User: The target is Fur-regulated basic protein FbpA from Oceanobacillus.

Target sequence: MNLRRTEQNLMLAVIKRNLEKGYVTEDQTRWLVQELQKMQDQLERQINHEEYLLEELQKRGWPEGIF

Starting minibinder: MSREERREILKKLKDAVEKDEKNLSEEELEEILEDIEEYEEIEEEGAEAILKKIEILRRIYEPFLENGISAEAAKLFQELLVDVLEEMSKIESS

Predicted starting complex, target first:
Amino acid sequence: MNLRRTEQNLMLAVIKRNLEKGYVTEDQTRWLVQELQKMQDQLERQINHEEYLLEELQKRGWPEGIF
Amino acid sequence: MSREERREILKKLKDAVEKDEKNLSEEELEEILEDIEEYEEIEEEGAEAILKKIEILRRIYEPFLENGISAEAAKLFQELLVDVLEEMSKIESS
């Protein structure tokens, strides 16, 4: 998996530990919101790709071996 | 987090925001409460639900960033941010 997922998991662990202690920081909140914005972009691209594939399948039918 | 835990966090966030008269105008408060209720109404799961949740949380964040909020509200908001990030991670894994 890529370096970004590893860094995300490390930062999440820190944030969750701080939340258990009742600590929050503006920097950590901003980081979370920025990560969510990146995930929003990722998910929109994935949905658009799936819509494209569904349109191609309506024209041609399911390719053999897709499952 | 469980659906019950999420409902509890949203209830506490509404209470915390309502008490935060020092930082939020009446107009900002009304908008944030409406966004929290919209978030609470999302019962489905999957990619479309996650997109709705992210959009709502980004709208709530704007007045929090500009004006500040209580420590209690900030903690509860972070818990929701972590919740959504973890939901997305489950989709990426499947």
């Amino acid at each position: 998996m890529n370096l970004r997922r590893t860094e995300q998991n490390l930062m999440l662990a820190v944030i969750k530990r701080n939340l258990e202690k009742g600590y929050v920081t503006e920097d950590q909140t901003r980081w979370l919101v920025q990560e969510l914005q990146k995930m929003q972009d990722q998910l929109e691209r994935q949905i658009n790709h799936e819509e494209y594939l569904l349109e191609e399948l309506q024209k041609r039918g399911w390719p053999e071996g897709i499952f | 987090m469980s659906r019950e835990e999420r409902r509890e966090i949203l209830k506490k966030l509404k209470d915390a925001v309502e008490k935060d008269e020092k930082n939020l105008s009446e107009e900002e408060l009304e908008e944030i409460l409406e966004d929290i209720e919209e978030y609470e109404e999302i019962e489905e799961e999957g990619a479309e639900a996650i997109l709705k949740k992210i959009e709502i949380l980004r709208r709530i964040y704007e007045p929090f960033l500009e004006n500040g909020i209580s420590a209690e509200a900030a903690k509860l908001f972070q818990e929701l941010l972590v919740d959504v990030l973890e939901e997305m991670s489950k989709i990426e894994s499947s």

Model: Every structure and binding effect here is a prediction, as none of these binders has been made or tested.

User: What does I50->V/R58->K do to the binder?

Model: In binder helix 3, I50 grazes target L43, while R58 rests against target Q37 and hydrogen-bonds to Q40. With both substitutions, the modelled interaction gets stronger. V50 has no lasting contact, but K58 hydrogen-bonds to both glutamines, and binder E55 gains a bond to Q40. This richer polar network may explain the gain, though neither substitution is tested alone. The mutant becomes the parent sequence.

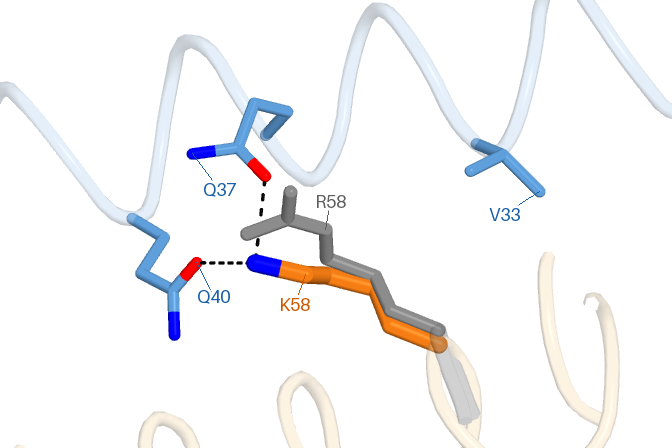
R58->K near target V33, Q37 and Q40, with the old side chain gray, the new one orange and target residues blue. Only one of the repeated predictions is pictured each time, with dashes for its possible hydrogen bonds; the text follows the consensus of the predictions, so the two can differ.

User: What about S89->D, in helix 4?

Model: The backbone of S89 hydrogen-bonds to target R5. The substitution is predicted to diminish binding. D89 forms a salt bridge with R5, but binder L85 loses target L12. An exposed charge pair may not repay the lost hydrophobic packing.

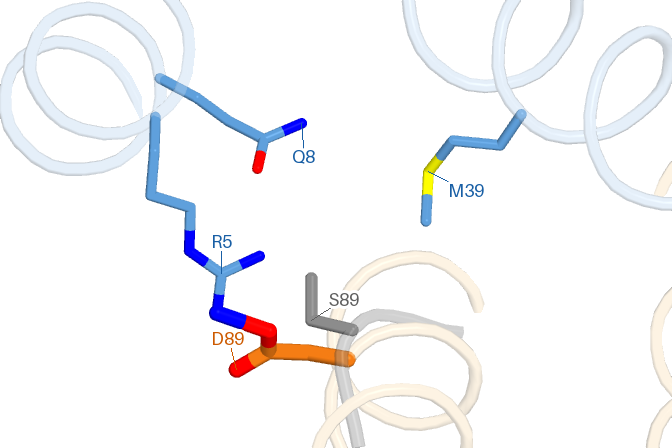
S89->D beside target R5, Q8 and M39.

User: And K58->Y?

Model: K58 bonds to target Q37 and Q40. This mutant is far less likely to bind, by the model, and has no reliable placement on the target. A rigid ring probably cannot reach both amides as a flexible lysine or reach Q40 as an arginine does.

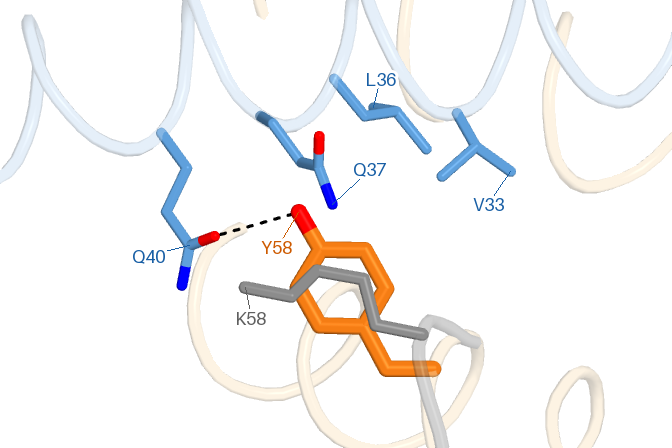
K58->Y with target V33, L36, Q37 and Q40.

User: How does L51->R/E86->I/E92->K fare?

Model: L51 lies against target Q40, L43 and E44, while E86 and E92 form salt bridges with target K16 and R5. The trio is predicted to destabilize the complex severely, leaving no trustworthy docking. Removing both acids and putting a positive charge near R5 could be responsible, as could charging a packing position.

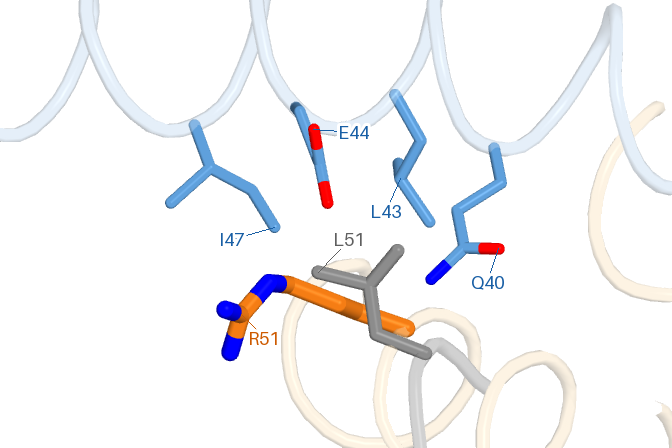
L51->R among target Q40, L43, E44 and I47.

User: What happens with L85->I?

Model: L85, in helix 4, contacts target Q8, L12, L36 and M39. The mutant is predicted to bind more tightly. I85 trades polar Q8 for L32, and binder K75 picks up target L19. Isoleucine's branching seems to fit this hydrophobic patch better. It is carried into the parent sequence.

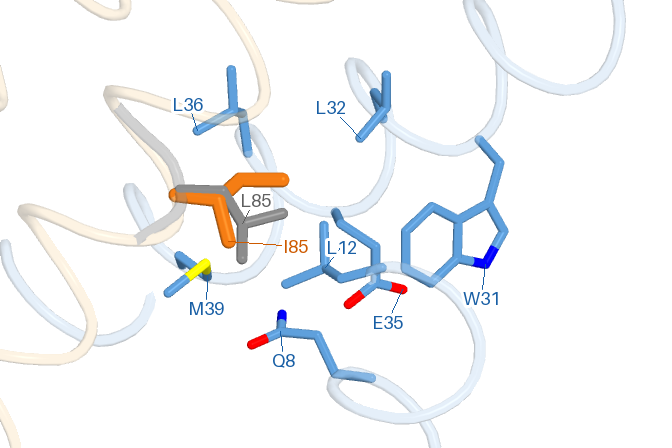
L85->I facing target L12, L32, L36 and M39.

User: What is the effect of Q78->T?

Model: Q78, also in helix 4, touches target L19, V24, T29 and L32, and hydrogen-bonds to T29 and the T25 backbone. The modelled interaction gets weaker. T78 keeps L19, V24 and the T29 bond but misses L32 and T25, so shorter reach is a plausible cost in this parent sequence.

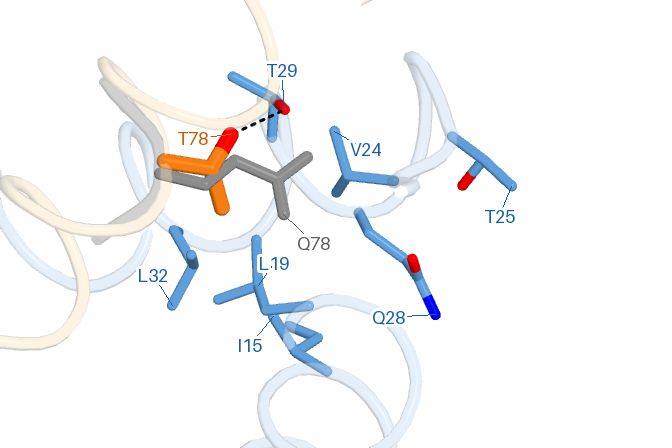
Q78->T near target L19, V24, T25, T29 and L32.

User: And E55->I?

Model: E55 hydrogen-bonds to target Q40 but sits near the like charge of target E44. Predicted binding is about the same, and the parent sequence stays. I55 only brushes Q40, while packing elsewhere shows both gains and losses. Losing the bond and relieving the repulsion may cancel out.

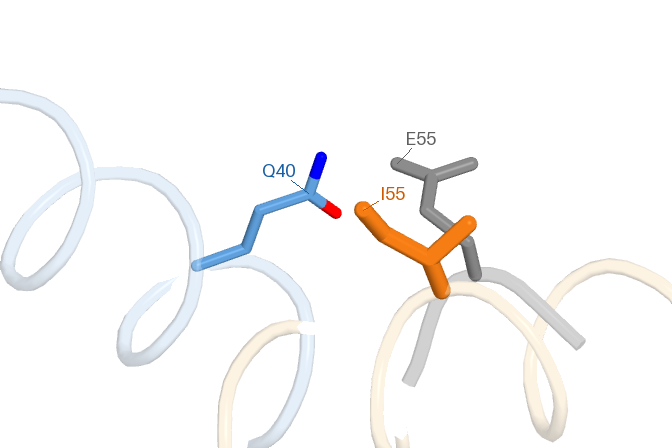
E55->I next to target Q40.

User: What does F77->W/Q78->D do?

Model: F77 rests on target T29, beside Q78 and its bonds to T25 and T29. The pair is predicted to diminish binding sharply. W77 shifts to target V33, and binder Y61 loses both T29 and V33. D78 bonds to target Q28 and T29 but lets go of T25 and V24. The larger ring may displace Y61, or the charge may be poorly tolerated among leucines.

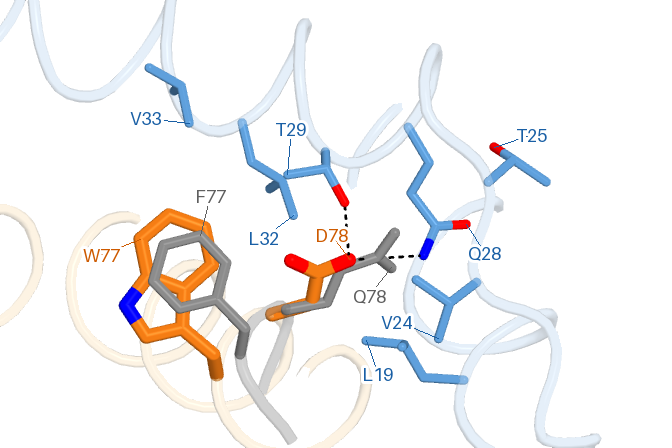
F77->W/Q78->D around target V24, T25, Q28, T29 and V33.

User: How about Y61->L/K75->I/L81->F?

Model: Y61 covers target T29 and V33, K75 touches L19 and G22, and L81 meets L32, V33 and L36. The mutant is predicted to bind much more weakly. I75 adds target V24, but L61 hardly reaches V33, F81 loses it, and binder F77 leaves T29. Uncovering T29 and V33 is a likely cause, though no single substitution can be blamed.

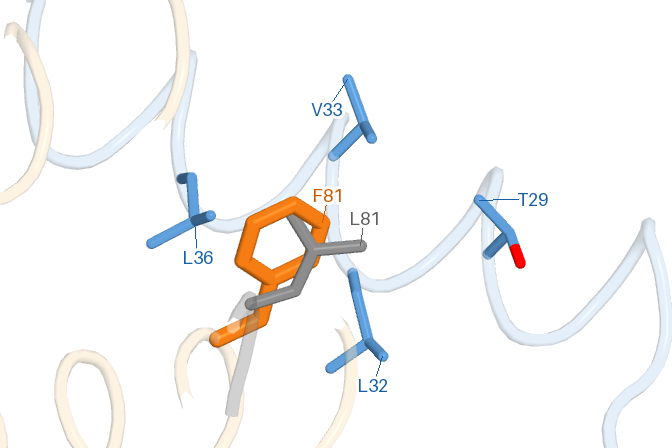
L81->F against target T29, L32, V33 and L36.

User: What comes of L51->N/K58->L/S89->D?

Model: L51 contacts target Q40, L43 and E44, K58 bonds to Q37 and Q40, and S89 now just skims R5, Q8 and M39. Together the substitutions are predicted to destabilize the complex. N51 touches target L43 and I47, L58 merely leans on Q37, and D89 makes no salt bridge. Binder E55 also loses its Q40 bond, so the dismantled glutamine network may be the cost.

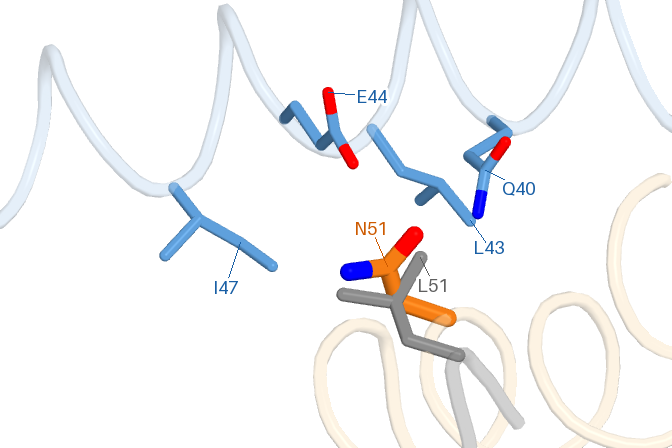
L51->N beside target Q40, L43, E44 and I47.

User: And L81->H/S89->D/E92->Y?

Model: L81 sits on target L32, V33 and L36, S89 is peripheral, and E92 pairs with target R5. By the model, this mutant is much less likely to bind, and no dependable arrangement emerges. A polar ring in the hydrophobic center and a lost salt bridge are both suspects.

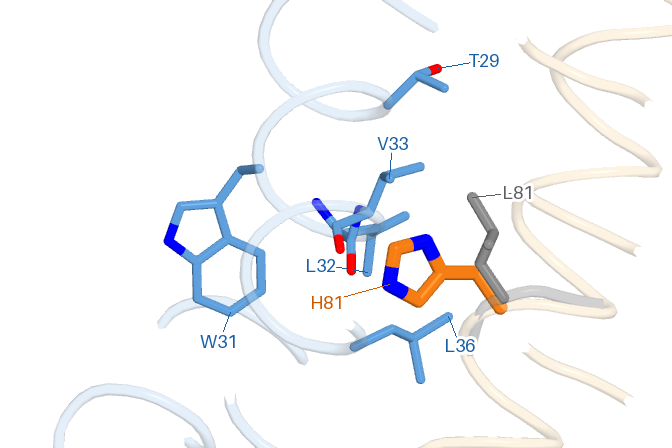
L81->H laid onto the parent sequence's pose, near target L32, V33 and L36.

User: What about Q78->M?

Model: Q78 combines packing with hydrogen bonds to target T25 and T29. The modelled interaction gets far weaker. M78 touches all the residues glutamine packed against, plus target Q28, yet makes neither bond. This suggests that the site needs a polar group and that hydrophobic contact cannot replace it.

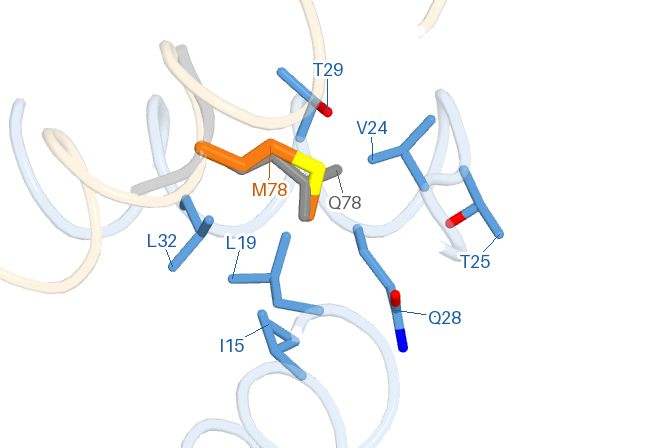
Q78->M among target L19, V24, T25, Q28, T29 and L32.

User: How does I85->N/E92->W turn out?

Model: I85 nestles among target L12, L32, L36 and M39, and E92 pairs with target R5. The change is predicted to destabilize the complex greatly, and the binder's position becomes uncertain. Burying an amide among nonpolar side chains is probably costly, and tryptophan cannot form the salt bridge.

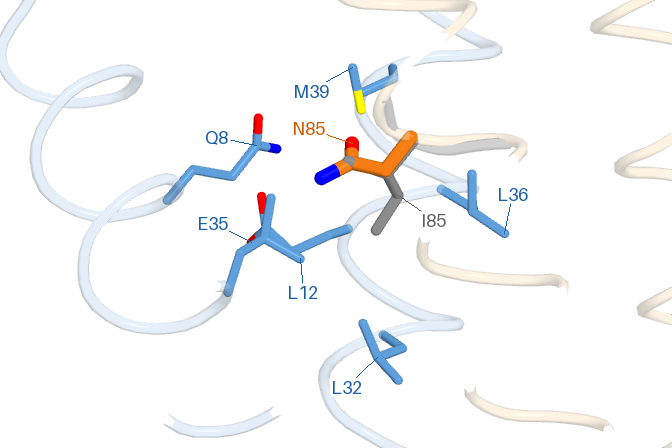
I85->N laid onto the parent sequence's pose, near target L12, L32, L36 and M39.

User: And L57->V?

Model: L57, in helix 3, makes only glancing contact with target L36. The modelled interaction is essentially unchanged. V57 touches L36 just as lightly, so there seems little to gain or lose. The parent sequence keeps leucine.

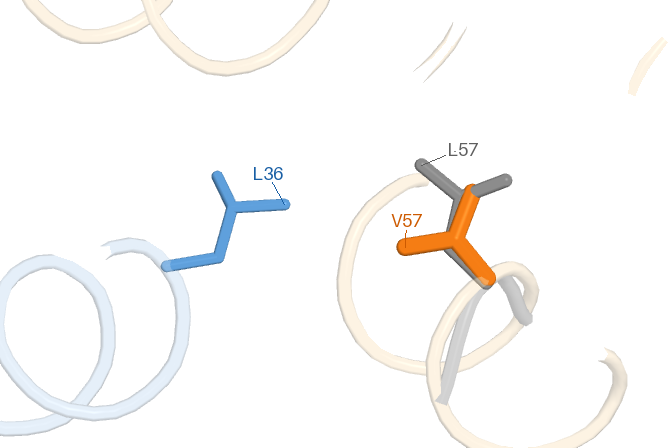
L57->V near target L36.

User: What does I54->A/Q78->S/V82->I do?

Model: I54 contacts target L36 and Q40, Q78 bonds to T25 and T29, and V82 lies against K16 and L32. The combination is predicted to boost binding and becomes the parent sequence. A54 keeps only L36. S78 retains L19, V24 and the T29 bond, and I82 has the same partners as valine. Binder M88 moves from target L43 to L36 and Q40, and E55 is no longer close to target E44. Smaller side chains may let the helices settle differently. However, S78 makes the same contacts as T78, which lowers predicted binding alone, so serine itself cannot be credited.

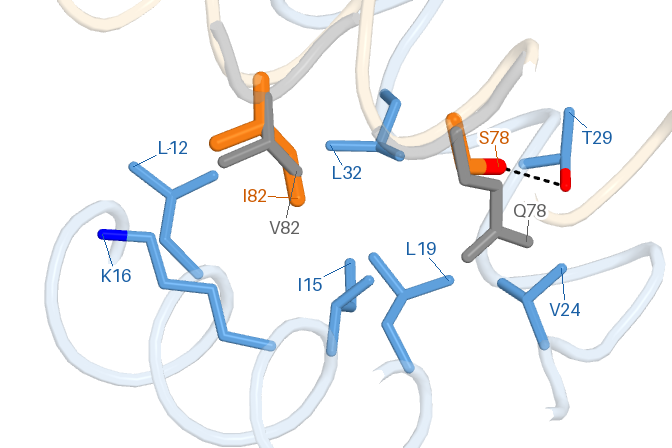
Q78->S/V82->I near target K16, L19, V24, T29 and L32.

User: What about L57->R/A74->G?

Model: L57 grazes target L36, and A74, in helix 4, grazes target V24. The mutant is predicted to bind far more weakly. R57 has no persistent contact, and G74 still skims V24. Binder F77 loses target T29, M88 loses L36, and binder E48 approaches the like charge of target E51. The substituted residues' own contacts explain little, but glycine may loosen the helix.

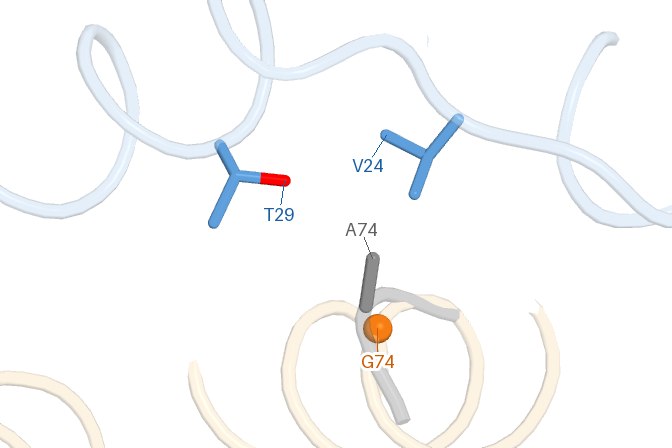
A74->G near target V24 and T29.

User: Which design is best overall?

Model: It carries I50->V/I54->A/R58->K/Q78->S/V82->I/L85->I. It is predicted to bind much more tightly than the starting minibinder, with a confidently modelled interface.

Final sequence: MSREERREILKKLKDAVEKDEKNLSEEELEEILEDIEEYEEIEEEGAEAVLKKAEILKRIYEPFLENGISAEAAKLFSELLIDVIEEMSKIESS

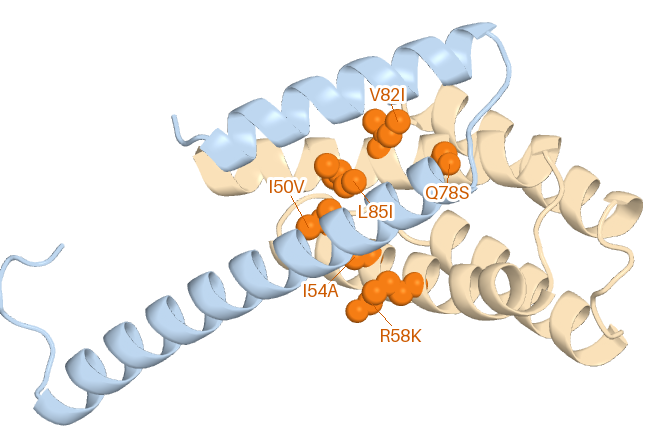
The final complex, with the target pale blue, the binder pale orange and side chains that differ from the start as orange spheres.

User: What does this target want from a binder?

Model: The predictions favor a nonpolar center from helix 4, with binder L81, I82, V84, I85 and M88 covering target L32, V33, L36 and M39. Isoleucine is preferred to leucine at 85. Alongside, binder Y61 and F77 cover target T29 and V33, and L51 meets target L43.

Around that center, they favor particular polar partners: a flexible hydrogen-bond donor at binder 58 for target Q37 and Q40, a neutral polar group at 78 for target T29, and acids at 86 and 92 for target K16 and R5. Those acids are only replaced in combinations, so their individual value is less certain. Binder 55 tolerates isoleucine and 57 tolerates valine.

The clearest substitutions to avoid are tyrosine at 58, methionine at 78 and aspartate at 89, with threonine at 78 also unfavorable alone. Combined mutants further caution against polar residues at 51, 81 or 85, larger rings at 77 or 81, and arginine at 57 paired with glycine at 74.